# Editing a minibinder against ribosomal protein uL24

The binder covers a patch of strands and adjoining loops on large ribosomal subunit protein uL24, from an unclassified Candidatus Sumerlaeota. This surface mixes nonpolar side chains with small polar ones, and its loops carry both acidic and basic residues. All structures and outcomes here are computed rather than measured, with effects on binding predicted from modelled interfaces.

Target sequence: MASRIRKGDLVYVASGDDKGVTGRVLTVLPREGKAIVEKVNMVTKHRRARGRGQVGGMVTQEAPIHLSKLALVDPKTSQPVRIRWEIRPDGTKARLSKKSGATI

Starting binder, 81 residues: QRPFTPAERSRGRIMVAVLVQELAEEQGRADEVRRRRREIGKRDDLAALAQLFLELQGADPSRPAANVRIGRPEVREILRQ

Co-folded model of the target and the binder:
């Protein structure tokens, strides 16, 4: 199933703990309906110390975020964009901005 | 000076947020600004977002392309206070 949001897209977080942040999509997880977005949905994992005297560590990483929380942004106009699909005569599928008609 | 509709304010908020981050990246302040925007976004504080944009714009007056994007009436009104 083709995703509205693709790797490399610029997105804005419209809800949740990261509301108001923008970032580039690092990867899309289509089966889950999620994406990993750079510096968005940062989680801290704590690894328990093992053995006497060892100190556990904290690791910060981007966790998957639901695509429904993300708004696609046209980097040329800096505005939120809705898309439509166009099937070209050669059979390829283009993603176009509904507002401007430009290929995204 | 008519008030913006909720939809116009929402589009303006997103546009300013994108422009703020672009300026921050050009200035090497991307992580600092992202943290500030996250806190601003939690409060839905459009005035604070506008002030952040003005702060960054004053730090890089040589970037007129970003200023052209701000010329839109809905964005200018948001930035006025």
């Amino acid at each position: 199933m083709a995703s509205r949001i693709r790797k490399g897209d610029l997105v804005y977080v419209a809800s949740g703990d990261d509301k108001g942040v923008t970032g580039r999509v690092l990867t899309v997880l289509p089966r889950e309906g999620k994406a990993i977005v750079e510096k968005v949905n940062m989680v801290t994992k704590h690894r328990r110390a093992r053995g006497r005297g060892q100190v556990g560590g904290m690791v910060t990483q981007e966790a998957p975020i639901h695509l429904s929380k993300l708004a696609l942004v046209d980097p040329k106009t800096s505005q939120p964009v809705r898309i439509r699909w166009e099937i070209r005569p050669d059979g390829t599928k283009a993603r176009l901005s509904k507002k401007s008609g430009a290929t995204i | 000076q008519r008030p913006f509709t909720p939809a116009e304010r929402s589009r303006g908020r997103i546009m300013v947020a994108v422009l703020v981050q672009e300026l921050a990246e050009e200035q090497g302040r991307a992580d600092e600004v992202r943290r500030r925007r996250r806190e601003i976004g939690k409060r839905d504080d459009l005035a604070a977002l506008a002030q952040l944009f003005l702060e960054l714009q004053g730090a890089d007056p040589s970037r007129p392309a970003a200023n052209v994007r701000i010329g839109r009436p809905e964005v200018r009104e948001i930035l006025r206070q």

The binder's first helix lies against the target's Tyr12, Val73 and the stretch from Ser78 to Pro80. Its second helix meets the target's Asp18, Gly20, Val21, Thr22 and Lys39. Every edit is made in the binder, and each design is compared with the current lead, the best design up to that point, which is initially the starting binder.

## Design 1: Arg11Met

What happens when Arg11, in the first helix, becomes methionine?

Result: Predicted affinity is lower, and the starting binder remains the current lead. Arg11 rests against the target's Pro80, whereas the methionine variant cannot be placed on the target with confidence. Methionine keeps a long, flexible chain but has no charged tip, so this position may prefer a water-friendly end group. Without a reliable structure, that remains a guess.

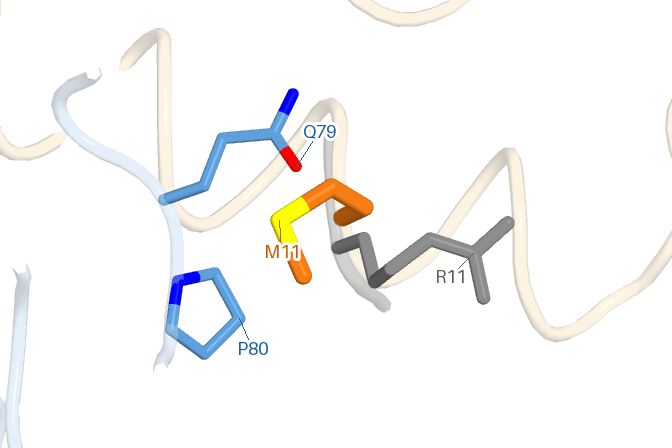
Arg11Met, laid onto the earlier design's pose near target Gln79 and Pro80, with the old side chain gray, the new one orange and target residues blue. The close-ups each come from a single predicted structure, whose polar contacts are dashed; only those that persist from model to model count as bonds in the text.

## Design 2: Arg34Ile

How does isoleucine fare in place of Arg34, in the second helix?

Result: The edit is predicted to be tolerated, but it offers no clear gain and is not kept. Both side chains lie against the target's Val21 and Lys39. The position may therefore contribute mainly a hydrocarbon surface, which either the stem of arginine or the branches of isoleucine can provide.

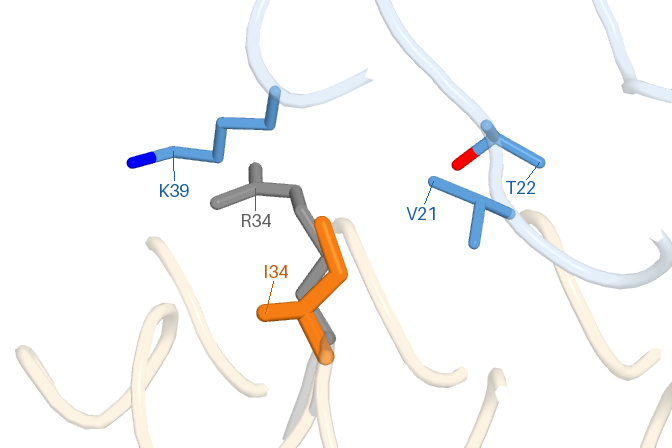
Arg34Ile beside target Val21, Thr22 and Lys39.

## Design 3: Arg13Met

Does replacing the first helix's Arg13 with methionine change predicted binding?

Result: It brings a large predicted gain, and this design becomes the current lead. The residue's own contacts do not explain why, since arginine and methionine both only graze the target's Tyr12.

The differences appear elsewhere. Binder Ile14 reaches target Val73, binder Arg34 hydrogen-bonds to the backbone of target Lys39, and binder Asp44 forms a salt bridge with target Lys19. Meanwhile, binder Met15 leaves target Gln79, and binder Arg34 and Arg37 stop packing against target Val21. Removing a charge from this arginine-rich binder may help it settle into a slightly different position.

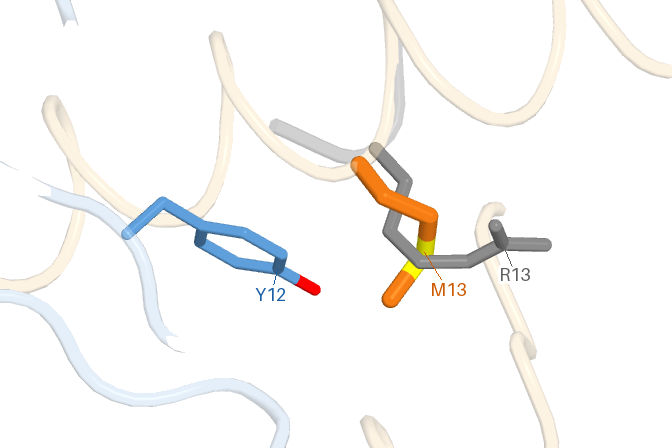
Arg13Met next to target Tyr12.

## Design 4: Arg34Pro and Lys42Leu

What follows when proline enters at position 34 and leucine at position 42, both in the second helix?

Result: The design comes out far behind in the prediction and is set aside. In the current lead, Arg34 hydrogen-bonds to the backbone of target Lys39, and Lys42 lies against target Asp17. The variant has no reliably modelled binding position. Proline can disrupt a helix, and leucine removes a positive charge beside an acidic residue, but the pair does not reveal which matters more.

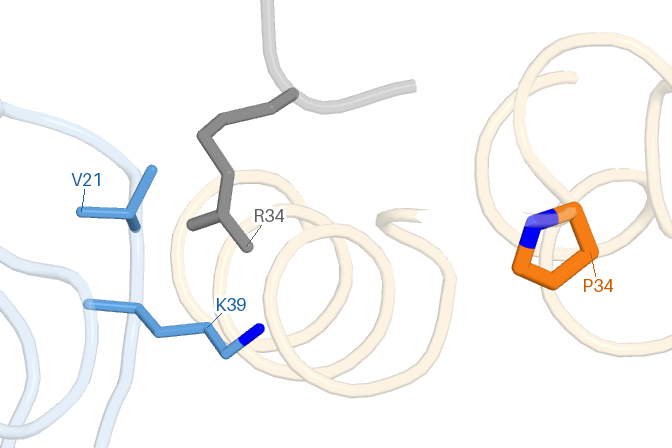
Arg34Pro, laid onto the earlier design's pose near target Val21 and Lys39.

## Design 5: Met15Glu

How does the first helix respond to glutamate in place of Met15?

Result: The edit is predicted to impair binding, so Met15 stays. Either residue touches the target's Ser78. In the second helix, Arg34 loses its hydrogen bond to the backbone of target Lys39, while Arg34 and Arg37 regain contact with target Val21 and Arg37 bonds to target Thr22. These mixed shifts give no clear explanation, though a negative charge may be costly against target Ser78 with no positive partner to offset it.

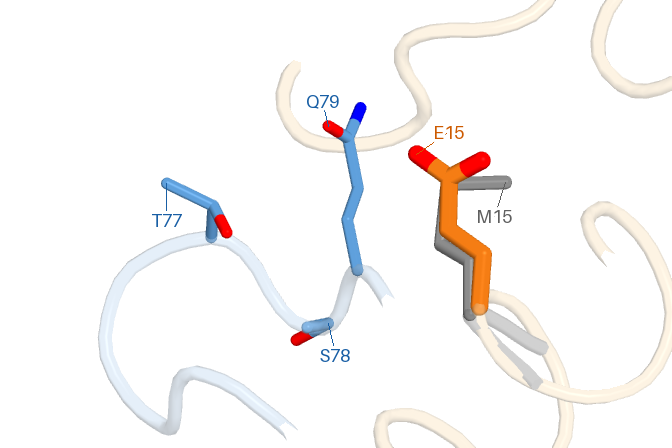
Met15Glu beside target Thr77, Ser78 and Gln79.

## Design 6: Arg38Ala

What is the effect of shortening Arg38, in the second helix, to alanine?

Result: This is a predicted loss, and the current lead is unchanged. Arg38 forms a salt bridge with the target's Asp18, whereas alanine merely brushes target Lys19. Binder Lys42 gains a hydrogen bond to the backbone of target Asp17, but binder Arg34 loses its bond to the backbone of target Lys39. The missing charge pair is the likeliest cause, as a methyl group has neither the reach nor the charge to replace it.

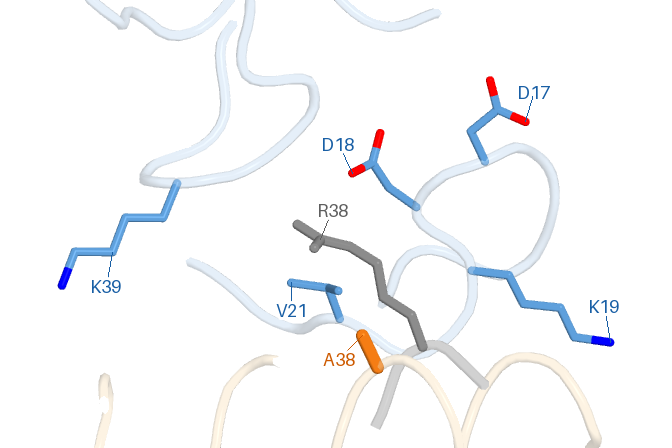
Arg38Ala with target Asp17, Asp18, Lys19, Val21 and Lys39.

## Design 7: Val18Leu

How does leucine compare with valine at position 18 of the first helix?

Result: Predicted affinity is much lower, and valine is retained. Binder Val18 sits against the target's Leu10 and Ser78. Leucine keeps both contacts and also reaches target Thr22. An added contact need not mean a better fit: the space may be tight enough that one more carbon crowds the helix against the target.

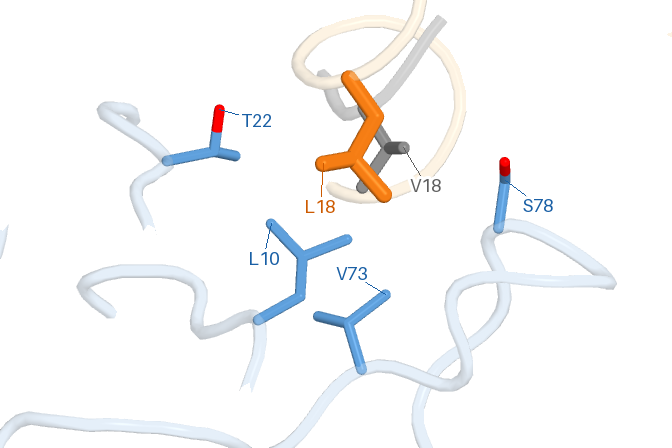
Val18Leu among target Leu10, Thr22, Val73 and Ser78.

## Design 8: Ile14Tyr

What does tyrosine do in place of Ile14, also in the first helix?

Result: The edit is predicted to be severely damaging and is dropped. Ile14 nestles among the target's Tyr12, Val73 and Pro80, a largely nonpolar cluster well suited to a branched hydrocarbon. With tyrosine, no dependable arrangement of the complex emerges. Its rigid ring and polar hydroxyl probably cannot fit the same space.

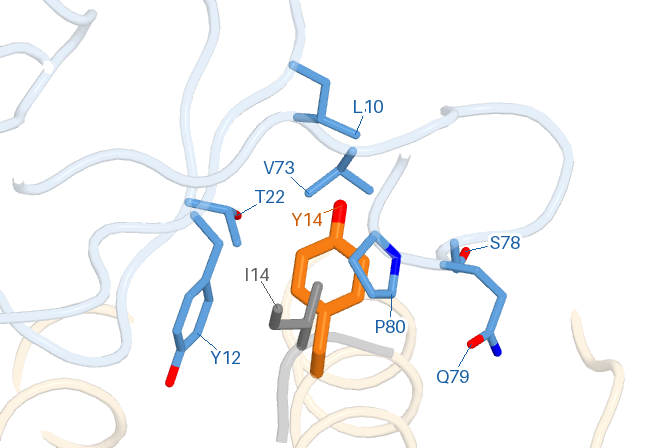
Ile14Tyr, laid onto the earlier design's pose near target Tyr12, Val73 and Pro80 and their neighbors.

## Design 9: Arg37Leu

What happens if leucine replaces Arg37 in the second helix?

Result: The design comes out ahead in the prediction and becomes the current lead, carrying Met13 and Leu37. Arg37 hydrogen-bonds to the backbone of target Gly20, while leucine only skims target Lys19, Gly20 and Val21.

In the first helix, however, Gln21 now hydrogen-bonds to both the backbone and side chain of target Thr22, and Met15 regains target Gln79. The binder gives up contacts from Ile14 to target Val73 and from Val18 to target Leu10, along with Arg34's bond to the backbone of target Lys39. One plausible reading is that the shorter side chain leaves room for binder Gln21 to pair with the target's strand.

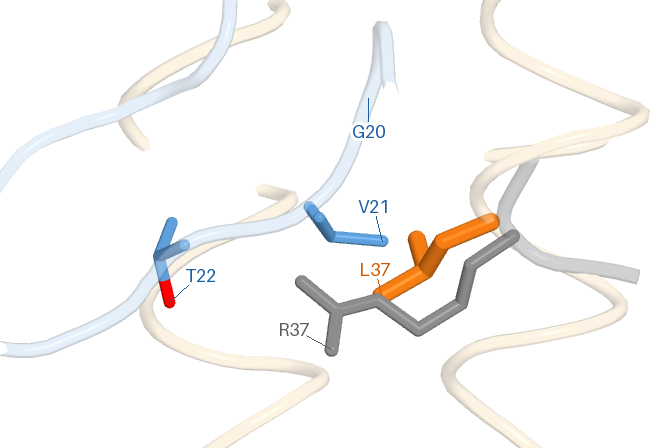
Arg37Leu beside target Gly20, Val21 and Thr22.

## Design 10: Val18Ile and Glu22Leu

How do isoleucine at position 18 and leucine at position 22 fare together in the first helix?

Result: The pair gives a large predicted loss, and neither edit is kept. Val18 touches target Ser78, and isoleucine extends to target Thr22 and Val73 as well. Glu22 has only a glancing contact with target Pro75, and leucine finds no consistent partner. Binder Arg34 also gains hydrogen bonds to the backbone of target Thr22 and Lys39. Crowding at position 18 would agree with the Val18Leu result, but Glu22Leu may share the responsibility.

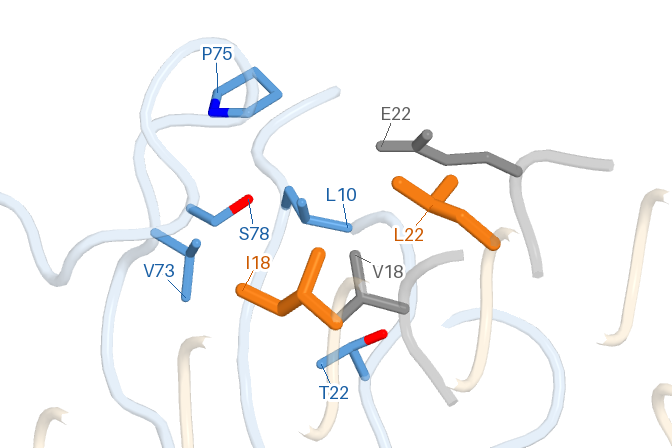
Val18Ile and Glu22Leu near target Leu10, Thr22, Val73, Pro75 and Ser78.

## Design 11: Val18Thr

What changes when the binder's Val18 becomes threonine?

Result: Predicted affinity is about the same, so the current lead keeps valine. Threonine preserves the contact with target Ser78, and binder Arg69 picks up a contact with target Thr77. Threonine has nearly the shape of valine, with a hydroxyl in place of one methyl group. Alongside the leucine and isoleucine variants, this suggests that size matters more here than being strictly nonpolar.

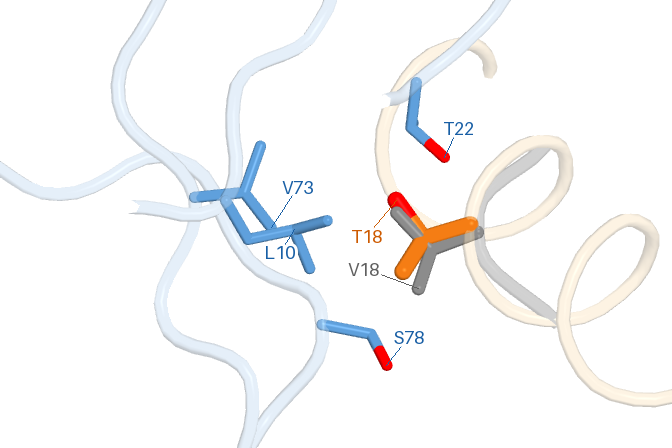
Val18Thr among target Leu10, Thr22, Val73 and Ser78.

## Design 12: Arg34Pro and Arg38Gln

What is predicted when Arg34 becomes proline and Arg38 becomes glutamine in the second helix?

Result: Together the edits are predicted to impair binding, and both are discarded. Arg34 lies against target Val21 and Lys39, close to the lysine's like charge, while proline touches only Val21. Gln38 still packs against target Asp18 and Val21, but it trades arginine's salt bridge to Asp18 for a hydrogen bond and loses the bond to the backbone of target Lys39.

Binder Gln21 also lets go of target Thr22, although binder Val18 now touches that residue and binder Ala30 meets target Lys39. Weaker polar anchoring, helix distortion by proline, or both could account for the outcome.

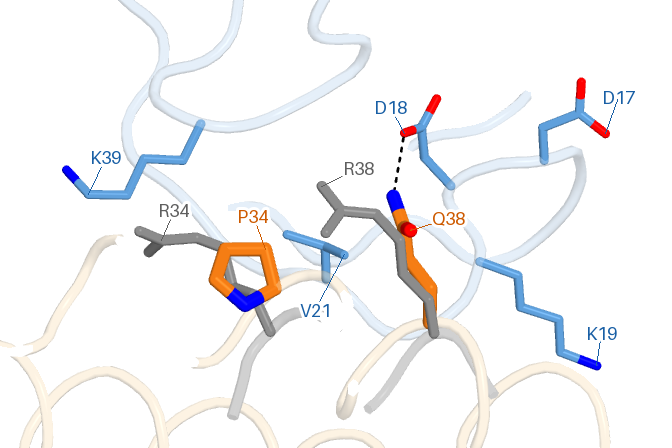
Arg34Pro and Arg38Gln near target Asp17, Asp18, Lys19, Val21 and Lys39.

## Design 13: Arg38Val

How does valine perform at the binder's position 38?

Result: Predicted affinity is lower, and Arg38 stays. Arginine packs against target Asp18 and Val21, forms a salt bridge with Asp18, and hydrogen-bonds to the backbone of target Lys39. Valine retains only the packing against Asp18. As with alanine, a short nonpolar group seems a poor partner for a site that offers a carboxylate and a backbone carbonyl.

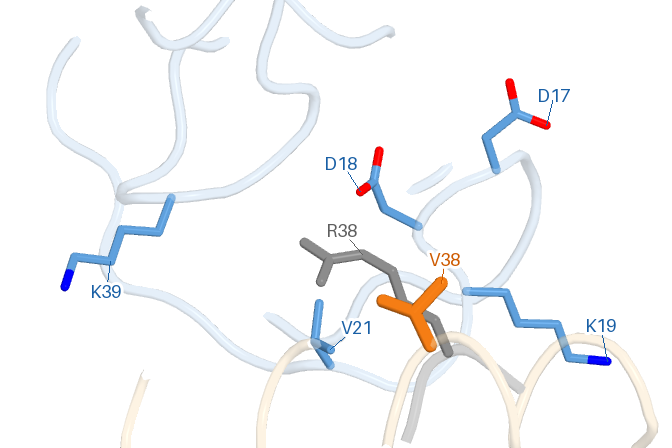
Arg38Val with target Asp17, Asp18, Lys19, Val21 and Lys39.

## Design 14: Pro73Ala

Does exchanging Pro73 for alanine in the fourth helix make a difference?

Result: The edit is predicted to be neutral and is not carried forward. Neither residue makes a lasting contact with the target, which fits a position that has little influence on the interface.

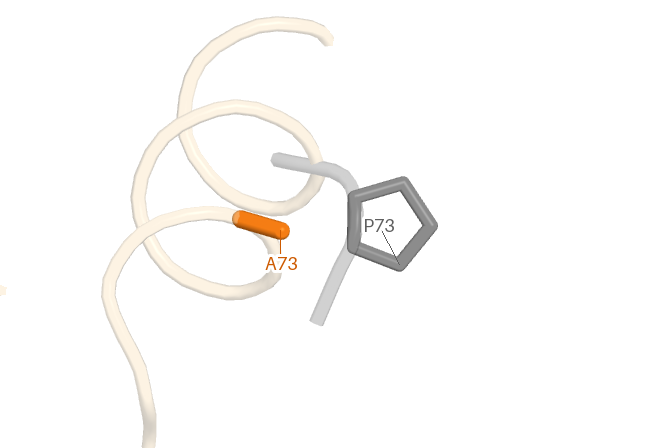
Pro73Ala, with the old binder laid onto the new pose and no target residue close enough to be drawn.

## Design 15: Leu37Lys and Arg38Glu

What follows from placing lysine at position 37 and glutamate at position 38 of the second helix?

Result: The combination is predicted to be highly damaging, leaving the current lead in place. Leu37 lightly touches target Lys19, Gly20 and Val21, and Arg38 holds target Asp18 and the backbone of target Lys39. After the edits, the binding position is too uncertain to describe. Glutamate would face the like charge of target Asp18, and lysine would put a positive charge near target Lys19. Repulsion is a reasonable inference, though the two effects cannot be separated.

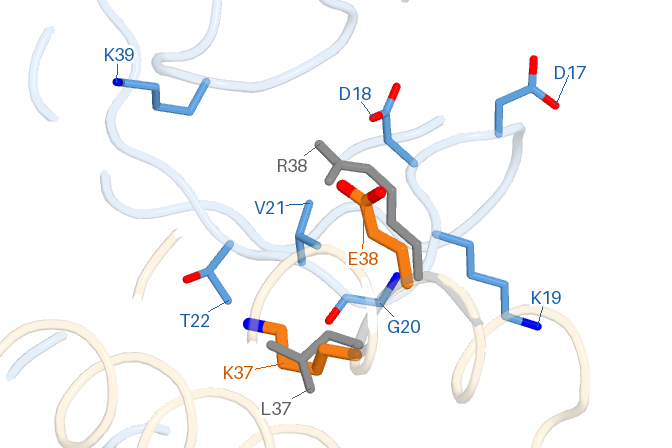
Leu37Lys and Arg38Glu, laid onto the earlier design's pose near target Asp18, Lys19, Gly20, Val21 and Lys39.

## Design 16: Arg11Glu and Met15Arg

How does the first helix fare with glutamate at position 11 and arginine at position 15?

Result: The pair is predicted to be tolerated, with no clear advantage, and is not adopted. Glu11 rests on target Pro80 just as arginine does. Arg15 keeps methionine's contact with target Gln79 and adds target Ser78. In this combination, position 11 does not need a positive charge, so the earlier Arg11Met loss may reflect lost polarity. The two new residues are a helical turn apart and could also be compensating for each other.

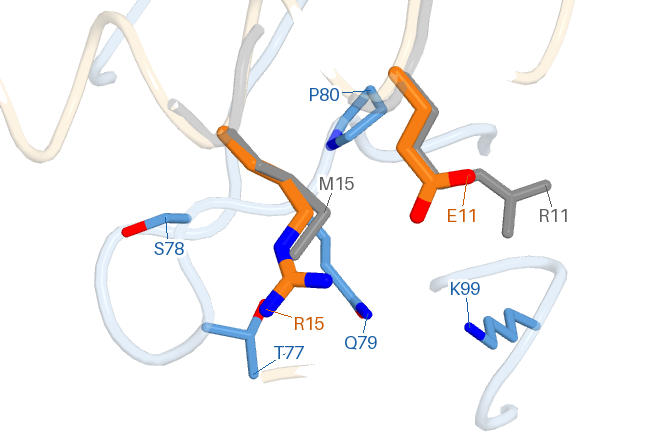
Arg11Glu and Met15Arg near target Thr77, Ser78, Gln79, Pro80 and Lys99.

## Design 17: Gly12Ala and Met15His

What do alanine at position 12 and histidine at position 15 do together in the first helix?

Result: They are predicted to improve binding, and both join the current lead. Met15 touches target Gln79, whereas histidine lies against target Ser78 and Gln79 and hydrogen-bonds to the backbone of target Thr77. Its ring offers both a packing surface and a polar nitrogen, which suits this polar stretch. Neither glycine nor alanine at position 12 stays in contact with the target, but alanine generally steadies a helix. Either edit, or both, may supply the gain.

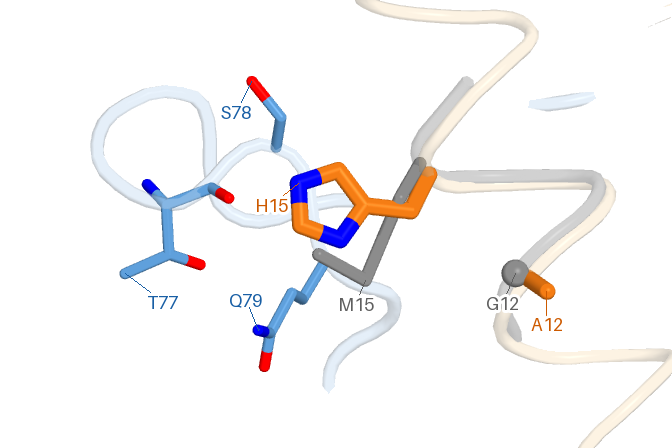
Gly12Ala and Met15His near target Thr77, Ser78 and Gln79.

## Design 18: Arg34Ile

How does isoleucine at position 34 fare now that the current lead carries Ala12, Met13, His15 and Leu37?

Result: The design comes out level in the prediction, and Arg34 is retained. Once again, both residues lie against target Val21 and Lys39. Binder Glu22 gains a hydrogen bond to target Ser78 and binder Glu25 a salt bridge to target Lys39, while binder Gln21 loses its bond to the side chain of target Thr22. These exchanges appear to balance, and the arginine's charge again seems dispensable.

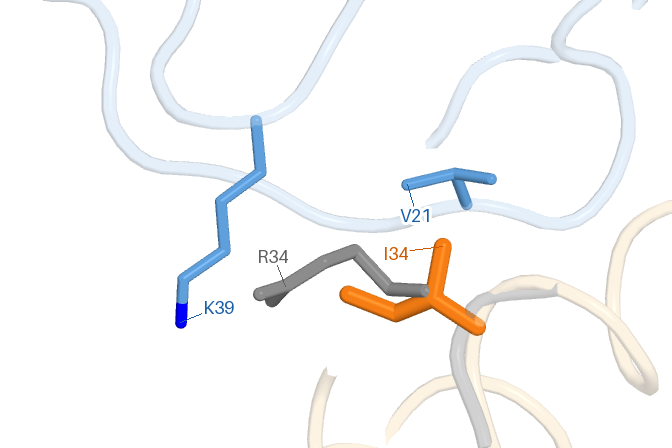
Arg34Ile beside target Val21 and Lys39.

## What this target wants from a binder

The best design overall is Design 17, which combines Gly12Ala, Arg13Met, Met15His and Arg37Leu. Its modelled interface is confident, and it comes out far ahead of the starting binder in the prediction.

Final sequence: QRPFTPAERSRAMIHVAVLVQELAEEQGRADEVRRRLREIGKRDDLAALAQLFLELQGADPSRPAANVRIGRPEVREILRQ

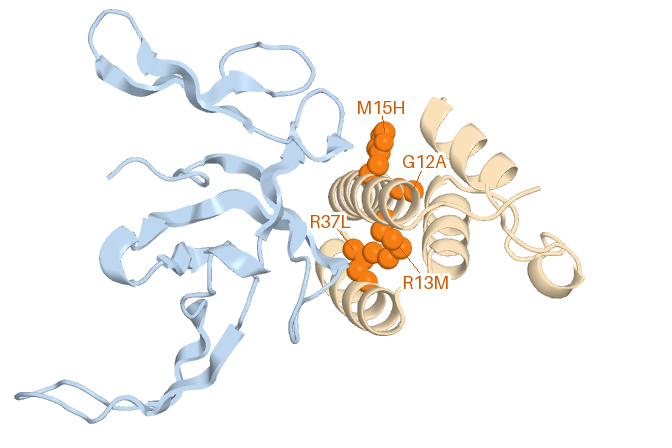
The whole final complex, with the target pale blue, the binder pale orange and the side chains that differ from the start shown as orange spheres.

On the first helix, the predictions favor compact side chains at the main packing positions. Binder Ile14 fits against target Tyr12 and Pro80, with binder Ala17 also on Tyr12. Position 18, facing target Val73 and Ser78, suits a residue the size of valine or threonine. Polar groups surround this packing: a charged residue at position 11 rests on target Pro80, His15 (introduced together with Ala12) bonds to the backbone of target Thr77, and Gln21 pairs with target Thr22.

On the second helix, the predictions favor arginine at position 38, long enough to bridge to target Asp18 and reach the backbone of target Lys39. Position 34 accepts arginine or isoleucine against target Val21 and Lys39, and binder Asp44, in a loop, adds a salt bridge to target Lys19. At positions 13 and 37, which only skim the target, methionine and leucine respectively are predicted to do better than arginine, probably through indirect effects.

The predictions argue against tyrosine at position 14, extra bulk at 18, methionine at 11, glutamate at 15, and short or uncharged replacements at 38. Proline at 34 and glutamate at 38 also look risky, although each appears only alongside another edit.